A nanobody against an MmcQ-like protein

Our starting design is a nanobody that sits on an MmcQ-like protein from Campylobacterota, its three CDR loops spread across the target's strands and neighbouring loops.

Target: MNFEQLDTYIRAKQGVTFDYPFDEKVRVYRIAEKMFALTSEDRPISVNLKFDPLYALELRSLYKGIIAGYHMNKKHWNTVTVEDSDVDDETVKELIDHSYDLVYEKLTKKQKALLG

Starting binder: EVQLVESGGGLVQPGGSLRLSCAASGRTSSIIYMAWYRQAPGKGRELVAGIDFDGDTDYADSVKGRFTISRDNAKNTLYLQMNSLRPEDTAVYYCVADRLVSLSAYSFDDNFYVYWGQGTLVTVSS

Numbering runs sequentially along each chain, without an antibody scheme. CDR1 rests against target F22 and M72. In CDR2, binder D54 forms a salt bridge with target R30, and binder D56 with target K34 and K50. CDR3 reaches across target V26, L38, P44 and Y70.

Each mutant makes swaps in the best binder so far, which we call the template. All structures and binding effects here are computed, and would need experiments to confirm them.

What verdict describes the predicted effect of L103V with F108Y? In CDR3, L103 lies against target V26, L38 and T39, its backbone bonded to target S46, while F108 covers target G69 and Y70.

Result: Improvement, and this becomes the template. V103 meets target V26, T39 and S40, while Y108 has no settled partner. The shorter valine may fit the strands better, but we cannot separate the swaps.

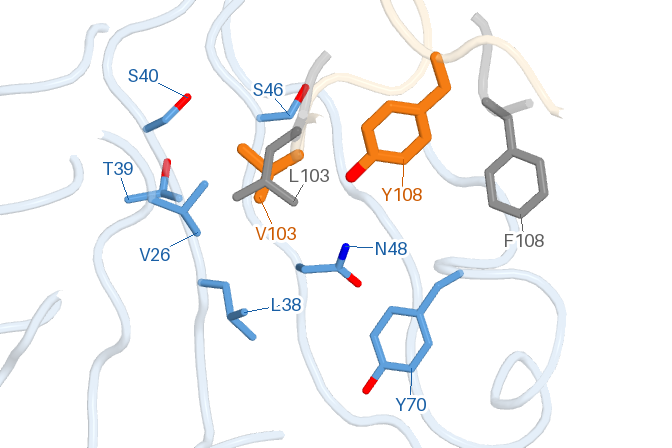
L103V and F108Y near target V26, T39 and Y70, with old side chains gray, new ones orange and target residues blue. Only one of the repeated predictions is pictured each time, with dashes for its possible hydrogen bonds; the text goes by what most predictions agree on, which may be fewer bonds.

Does predicted binding go up, go down or stay flat after L100I with S107Y? In CDR3, L100 touches target F22 and V26, and S107 has no lasting contact.

Result: Up, and we keep both. I100 holds the same partners, and Y107 reaches target D42. Binder S102 gains hydrogen bonds to target S40 and D42, and binder V103 a backbone bond to target S40, suggesting a better seated loop.

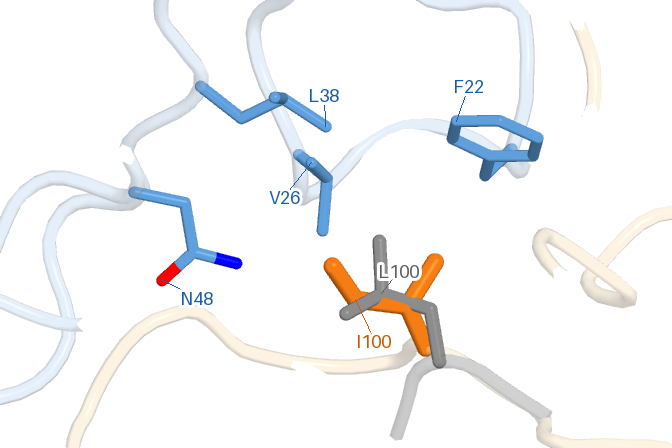
L100I beside target F22 and V26.

Is F53V with S104Y a predicted gain, a loss, or neutral? F53 in CDR2 leans on target P21 and F22. S104 in CDR3 touches target D42 and hydrogen-bonds to the backbone of target R43.

Result: Loss, so the template stays. V53 meets target F22 and M35, Y104 moves to target P44, and the pose shifts, breaking the bonds to target S40. Either the lost ring or the added bulk could be responsible.

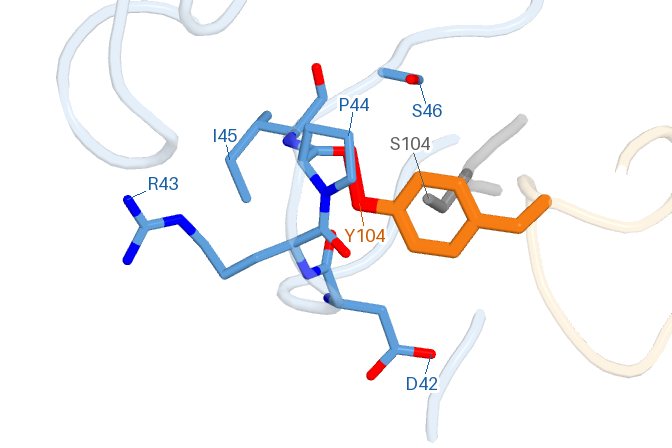
S104Y beside target D42, R43 and P44.

What change in binding do you expect from F53Y with D110E? F53 rests on target P21 and F22, while D110 in CDR3 has no regular partner.

Result: None to speak of in the prediction, and neither swap is kept. Y53 preserves the ring's contacts, and E110 only grazes target K74, as seems reasonable for such conservative swaps.

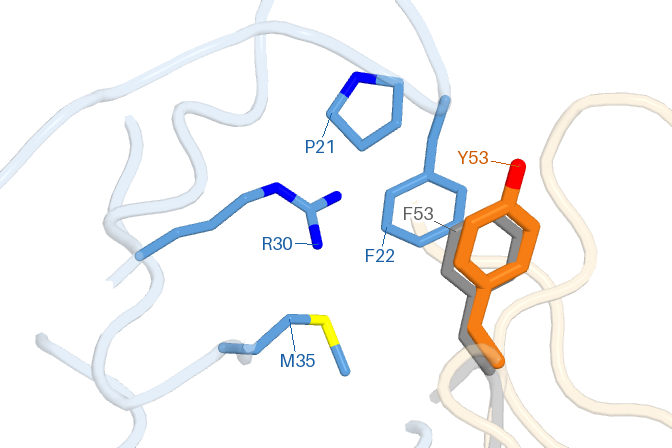
F53Y among target P21, F22, R30 and M35.

Up, down, or flat: modelled binding after V103D with Y107S? V103 now nestles among target L38, T39, S46, V47 and N48, and Y107 touches target D42.

Result: Down. D103 merely brushes target D42, S107 loses contact, and the loop's bonds to target S40 and R43 disappear. Burying a charge is costly, which probably keeps aspartate out of valine's niche, though losing the tyrosine may also matter.

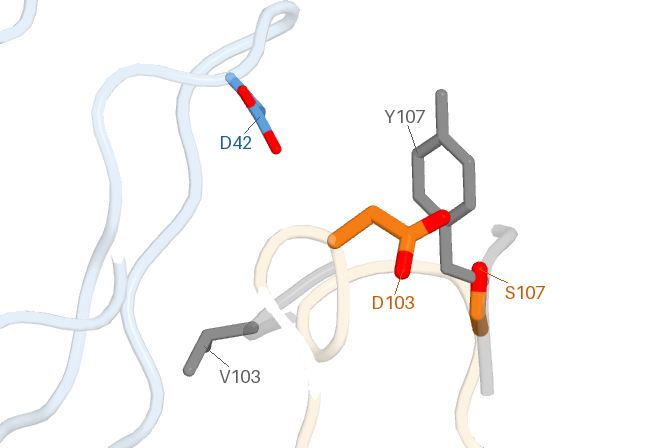
V103D and Y107S near target D42, with the old binder laid onto the new pose.

How would you label D54W with D98L: gain, loss, or neutral? Besides pairing with target R30, D54 touches target K34 and M35 and bonds to the latter's backbone. D98 in CDR3 contacts target H71 and bonds to the backbone of target M72.

Result: Loss, predicted to be large. The mutant cannot be placed reliably, so we have no new contacts to read. Trading small, hydrogen-bonding acids for bulkier hydrophobic groups plausibly removes polar anchors and crowds the interface.

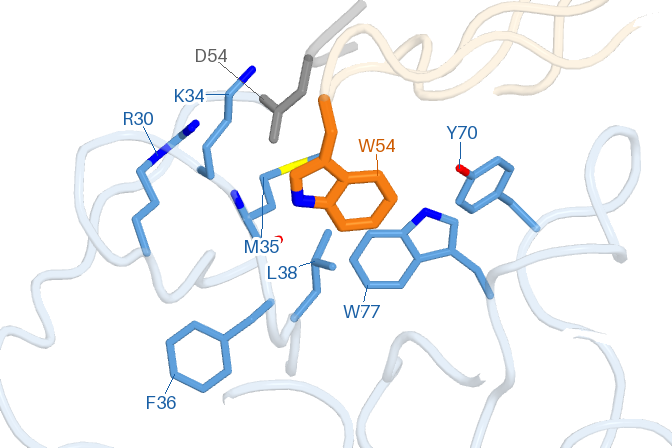
D54W near target R30, K34 and M35, with the mutant laid onto the earlier design's pose.

Which word fits the predicted effect of F53Y with S104N? Recall that F53 contacts target P21 and F22, and S104 contacts target D42 and R43.

Result: None of note, so the template stands. Y53 adds target M35, N104 bonds to the target backbone at D42, R43 and P44, and binder Y108 bonds to target K74. Extra contacts evidently do not guarantee a better prediction.

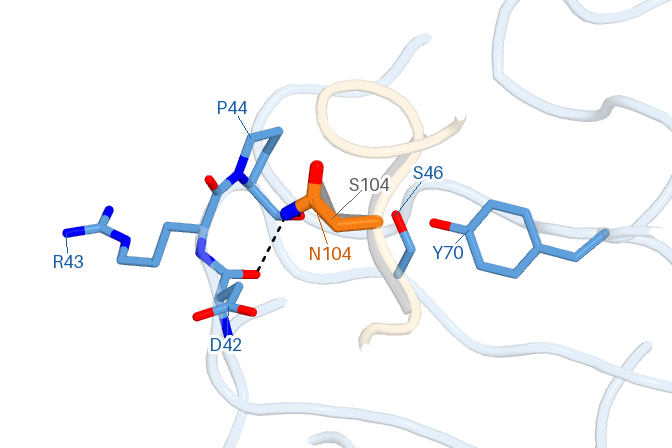
S104N alongside target D42, R43 and P44.

Is computed binding up, down, or flat after V103L with Y108F, restoring the starting residues? V103 occupies its niche on the strands, backbone bonded to target S40, and Y108 now touches target Y70.

Result: Down. L103 resumes its original contacts and F108 keeps target Y70, but the bonds to target S40 vanish, and binder Y107 leaves target D42. The longer leucine likely seats the loop differently, although the missing hydroxyl could contribute.

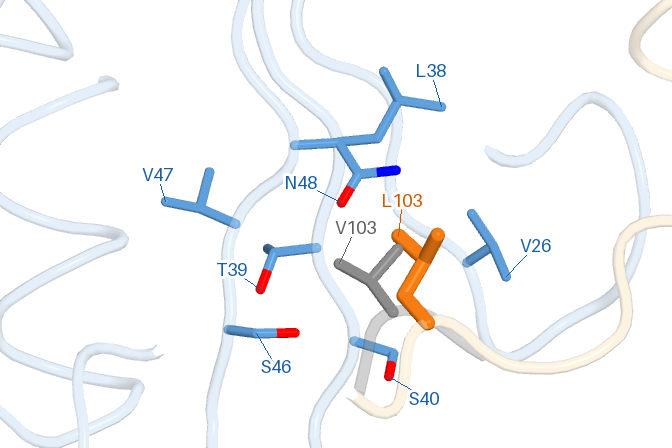
V103L among target V26, L38, T39 and S46.

Gain, loss, or neutral: what is predicted for I32T with S104V? I32 in CDR1 lies against target F22 and Y70, while S104 bonds to the backbone of target R43.

Result: Loss. T32 touches target F22 and M72 and bonds to the backbone of target H71. V104 meets target D42 and P44, but its side chain cannot hydrogen-bond. The cost may lie there, or in the reduced hydrophobic surface at binder position 32.

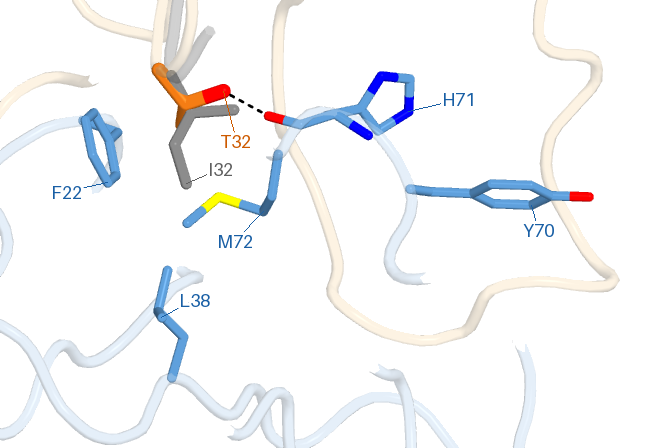
I32T near target F22, Y70, H71 and M72.

Can you give a verdict on the modelled effect of I31F, V103N, S104Q and Y107N together? I31 in CDR1 skims target F22, V103 fills its niche, and S104 and Y107 touch target D42.

Result: Decline. F31 still skims target F22, N103 and Q104 make only glancing contacts, and N107 makes none that lasts. Again a polar residue at binder position 103 leaves the niche, suggesting a hydrophobic preference, though the accompanying swaps blur the cause.

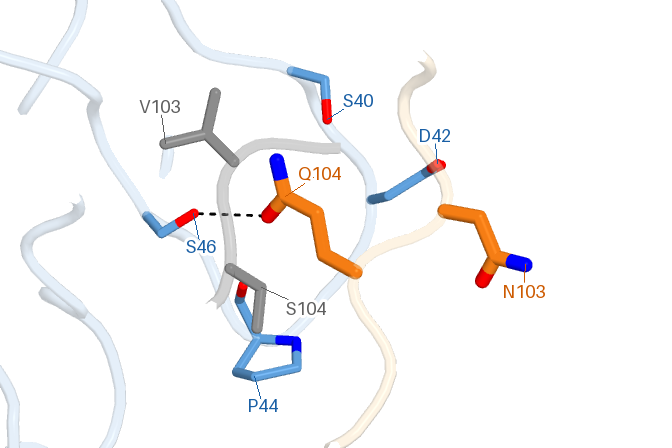
V103N and S104Q near target S40, D42, P44 and S46, with the old binder laid onto the new pose.

Where does predicted binding go after I31Y with F53Y: up, down, or flat? I31 hardly reaches target F22, while F53 sits against target P21 and F22.

Result: Up, giving a new template. Y53 extends to target R30 and M35, and binder S30 forms a backbone-to-backbone bond with target P21. Earlier mutants carrying F53Y were flat, which points to I31Y or the combination. Since Y31 still only grazes target F22, its effect may be indirect.

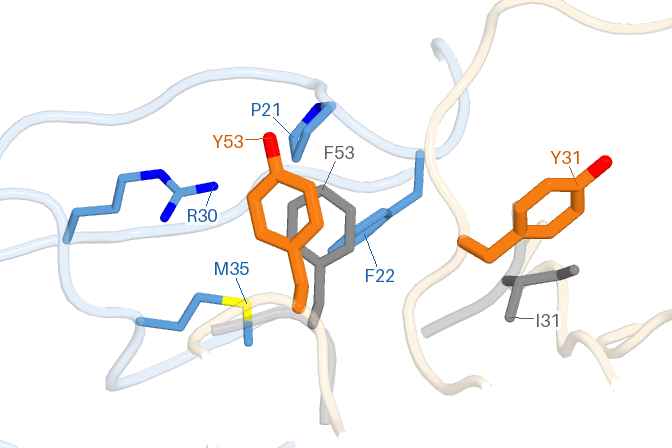
F53Y and I31Y near target P21, F22, R30 and M35.

Would you call the CDR3 swaps D98V, V101T, S104N and Y106E a gain, a loss, or neutral? In this template D98 touches target H71, V101 target D23 and Y106 target P44, while S104 only brushes the target around R43.

Result: Gain, as computed, and all four carry forward. N104 bonds to the backbone of target R43, T101 and E106 keep their predecessors' partners, and V98 grazes target M72. Binder Y108 gains a bond to the backbone of target Y70, while binder S102 loses its bonds. The loop may be resettling, and no single swap earns the credit.

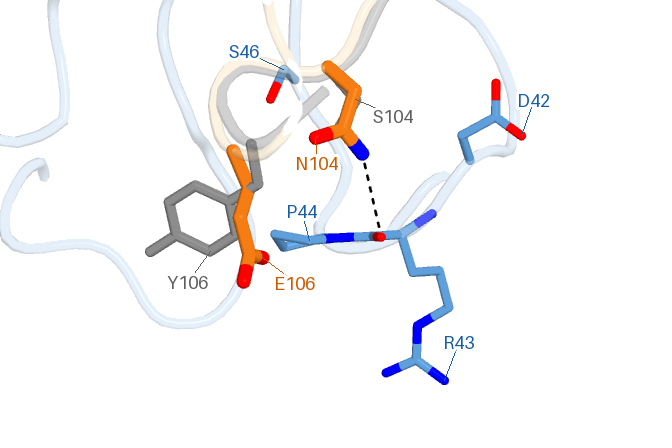
S104N and Y106E beside target D42, R43 and P44.

What is the predicted consequence, of D54I with E106I? D54 hydrogen-bonds with target K34 and M35, and E106 rests on target P44.

Result: Decline, and a steep one. I106 stays on target P44, but I54 gives up those bonds and touches target W77, while binder S29 and S30 lose their contacts. Both mutants replacing D54 fare very badly, suggesting an anchor, although neither changes it alone.

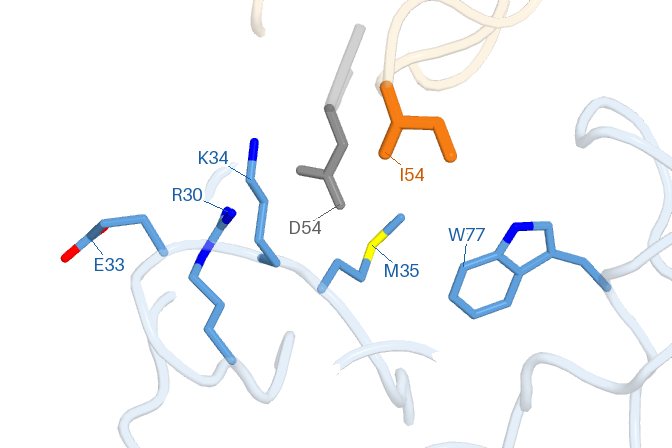
D54I among target R30, K34, M35 and W77.

Up, down, or flat: expected binding after S102K with Y108I? S102 in CDR3 lightly touches target V26, S40 and D42. Y108 lies along target I67, G69 and Y70, bonding to the nearby target backbone.

Result: Flat, and we keep the template. K102 contacts target D42, while I108 retains target I67 and Y70 without the hydrogen bonds. Lysine beside an acid may offset that loss, or those bonds may contribute little.

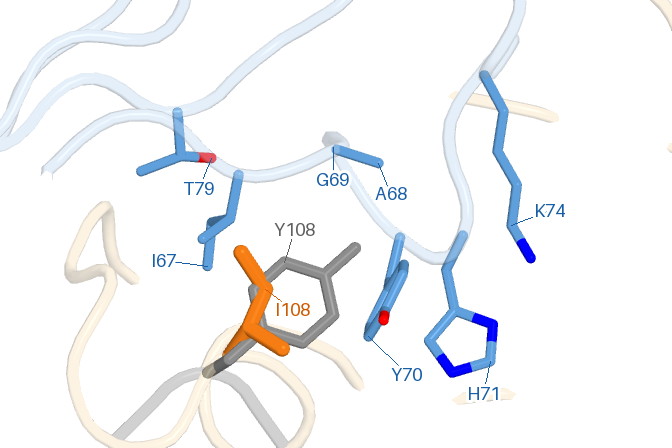
Y108I beside target I67, G69, Y70 and H71.

Which verdict captures the computed effect of Y31I with Y33Q? In CDR1, Y31 grazes target F22, and Y33 spreads over target Y70, M72 and N73.

Result: Decline, by a wide margin. I31 remains peripheral, and Q33 holds only target M72, bonding to its backbone. Binder S29 and S30 lose contacts, and binder R99 loses its salt bridge to target D23. Glutamine probably cannot replace the broad ring, though undoing I31Y may share the blame.

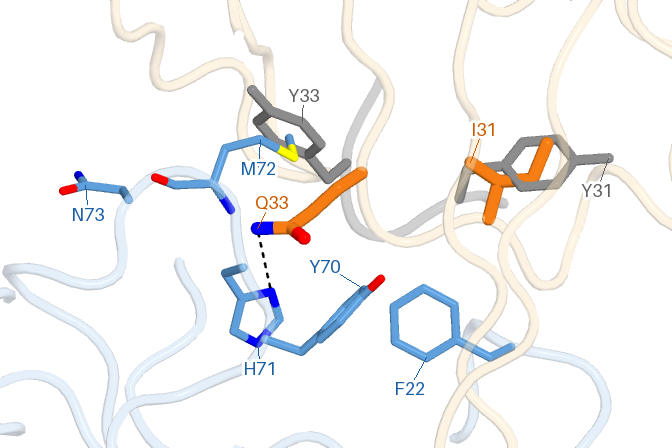
Y33Q and Y31I near target F22, Y70, M72 and N73.

Our standing template is therefore the best design overall. It carries I31Y, F53Y, D98V, L100I, V101T, L103V, S104N, Y106E, S107Y and F108Y. It is predicted to bind far better than the start, with moderate confidence in the modelled interface.

Final binder: EVQLVESGGGLVQPGGSLRLSCAASGRTSSYIYMAWYRQAPGKGRELVAGIDYDGDTDYADSVKGRFTISRDNAKNTLYLQMNSLRPEDTAVYYCVAVRITSVNAEYYDDNFYVYWGQGTLVTVSS

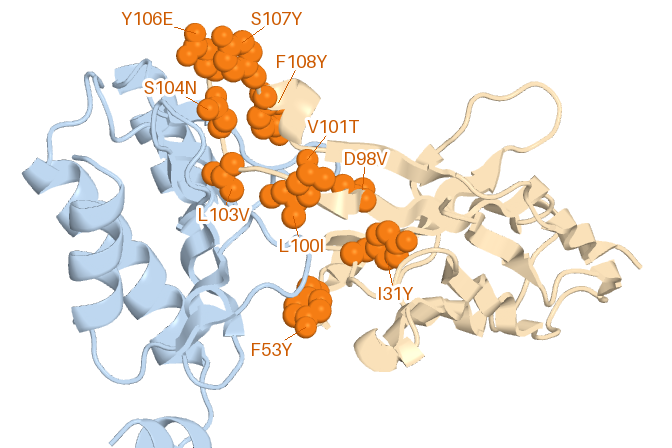
The final complex, with the target pale blue, the binder pale orange and side chains that differ from the start as orange spheres.

So what does this target want? Around target P21, F22 and M72, the predictions favor aromatic and hydrophobic cover from binder I32, Y33, Y53 and I100, with Y31 alongside. They favor aspartate at binder position 54, bonding beside target K34 and M35, and a compact valine at binder position 103, against the strands bearing target L38 and V47.

Elsewhere in CDR3, they favor serine or asparagine at 104 to reach the target backbone, and tyrosines at 107 and 108, although isoleucine at 108 is tolerated alongside K102. Judging from swaps made in combination, they advise against hydrophobic replacements at binder positions 54 and 104, polar or longer side chains at 103, and smaller polar ones at 32 and 33.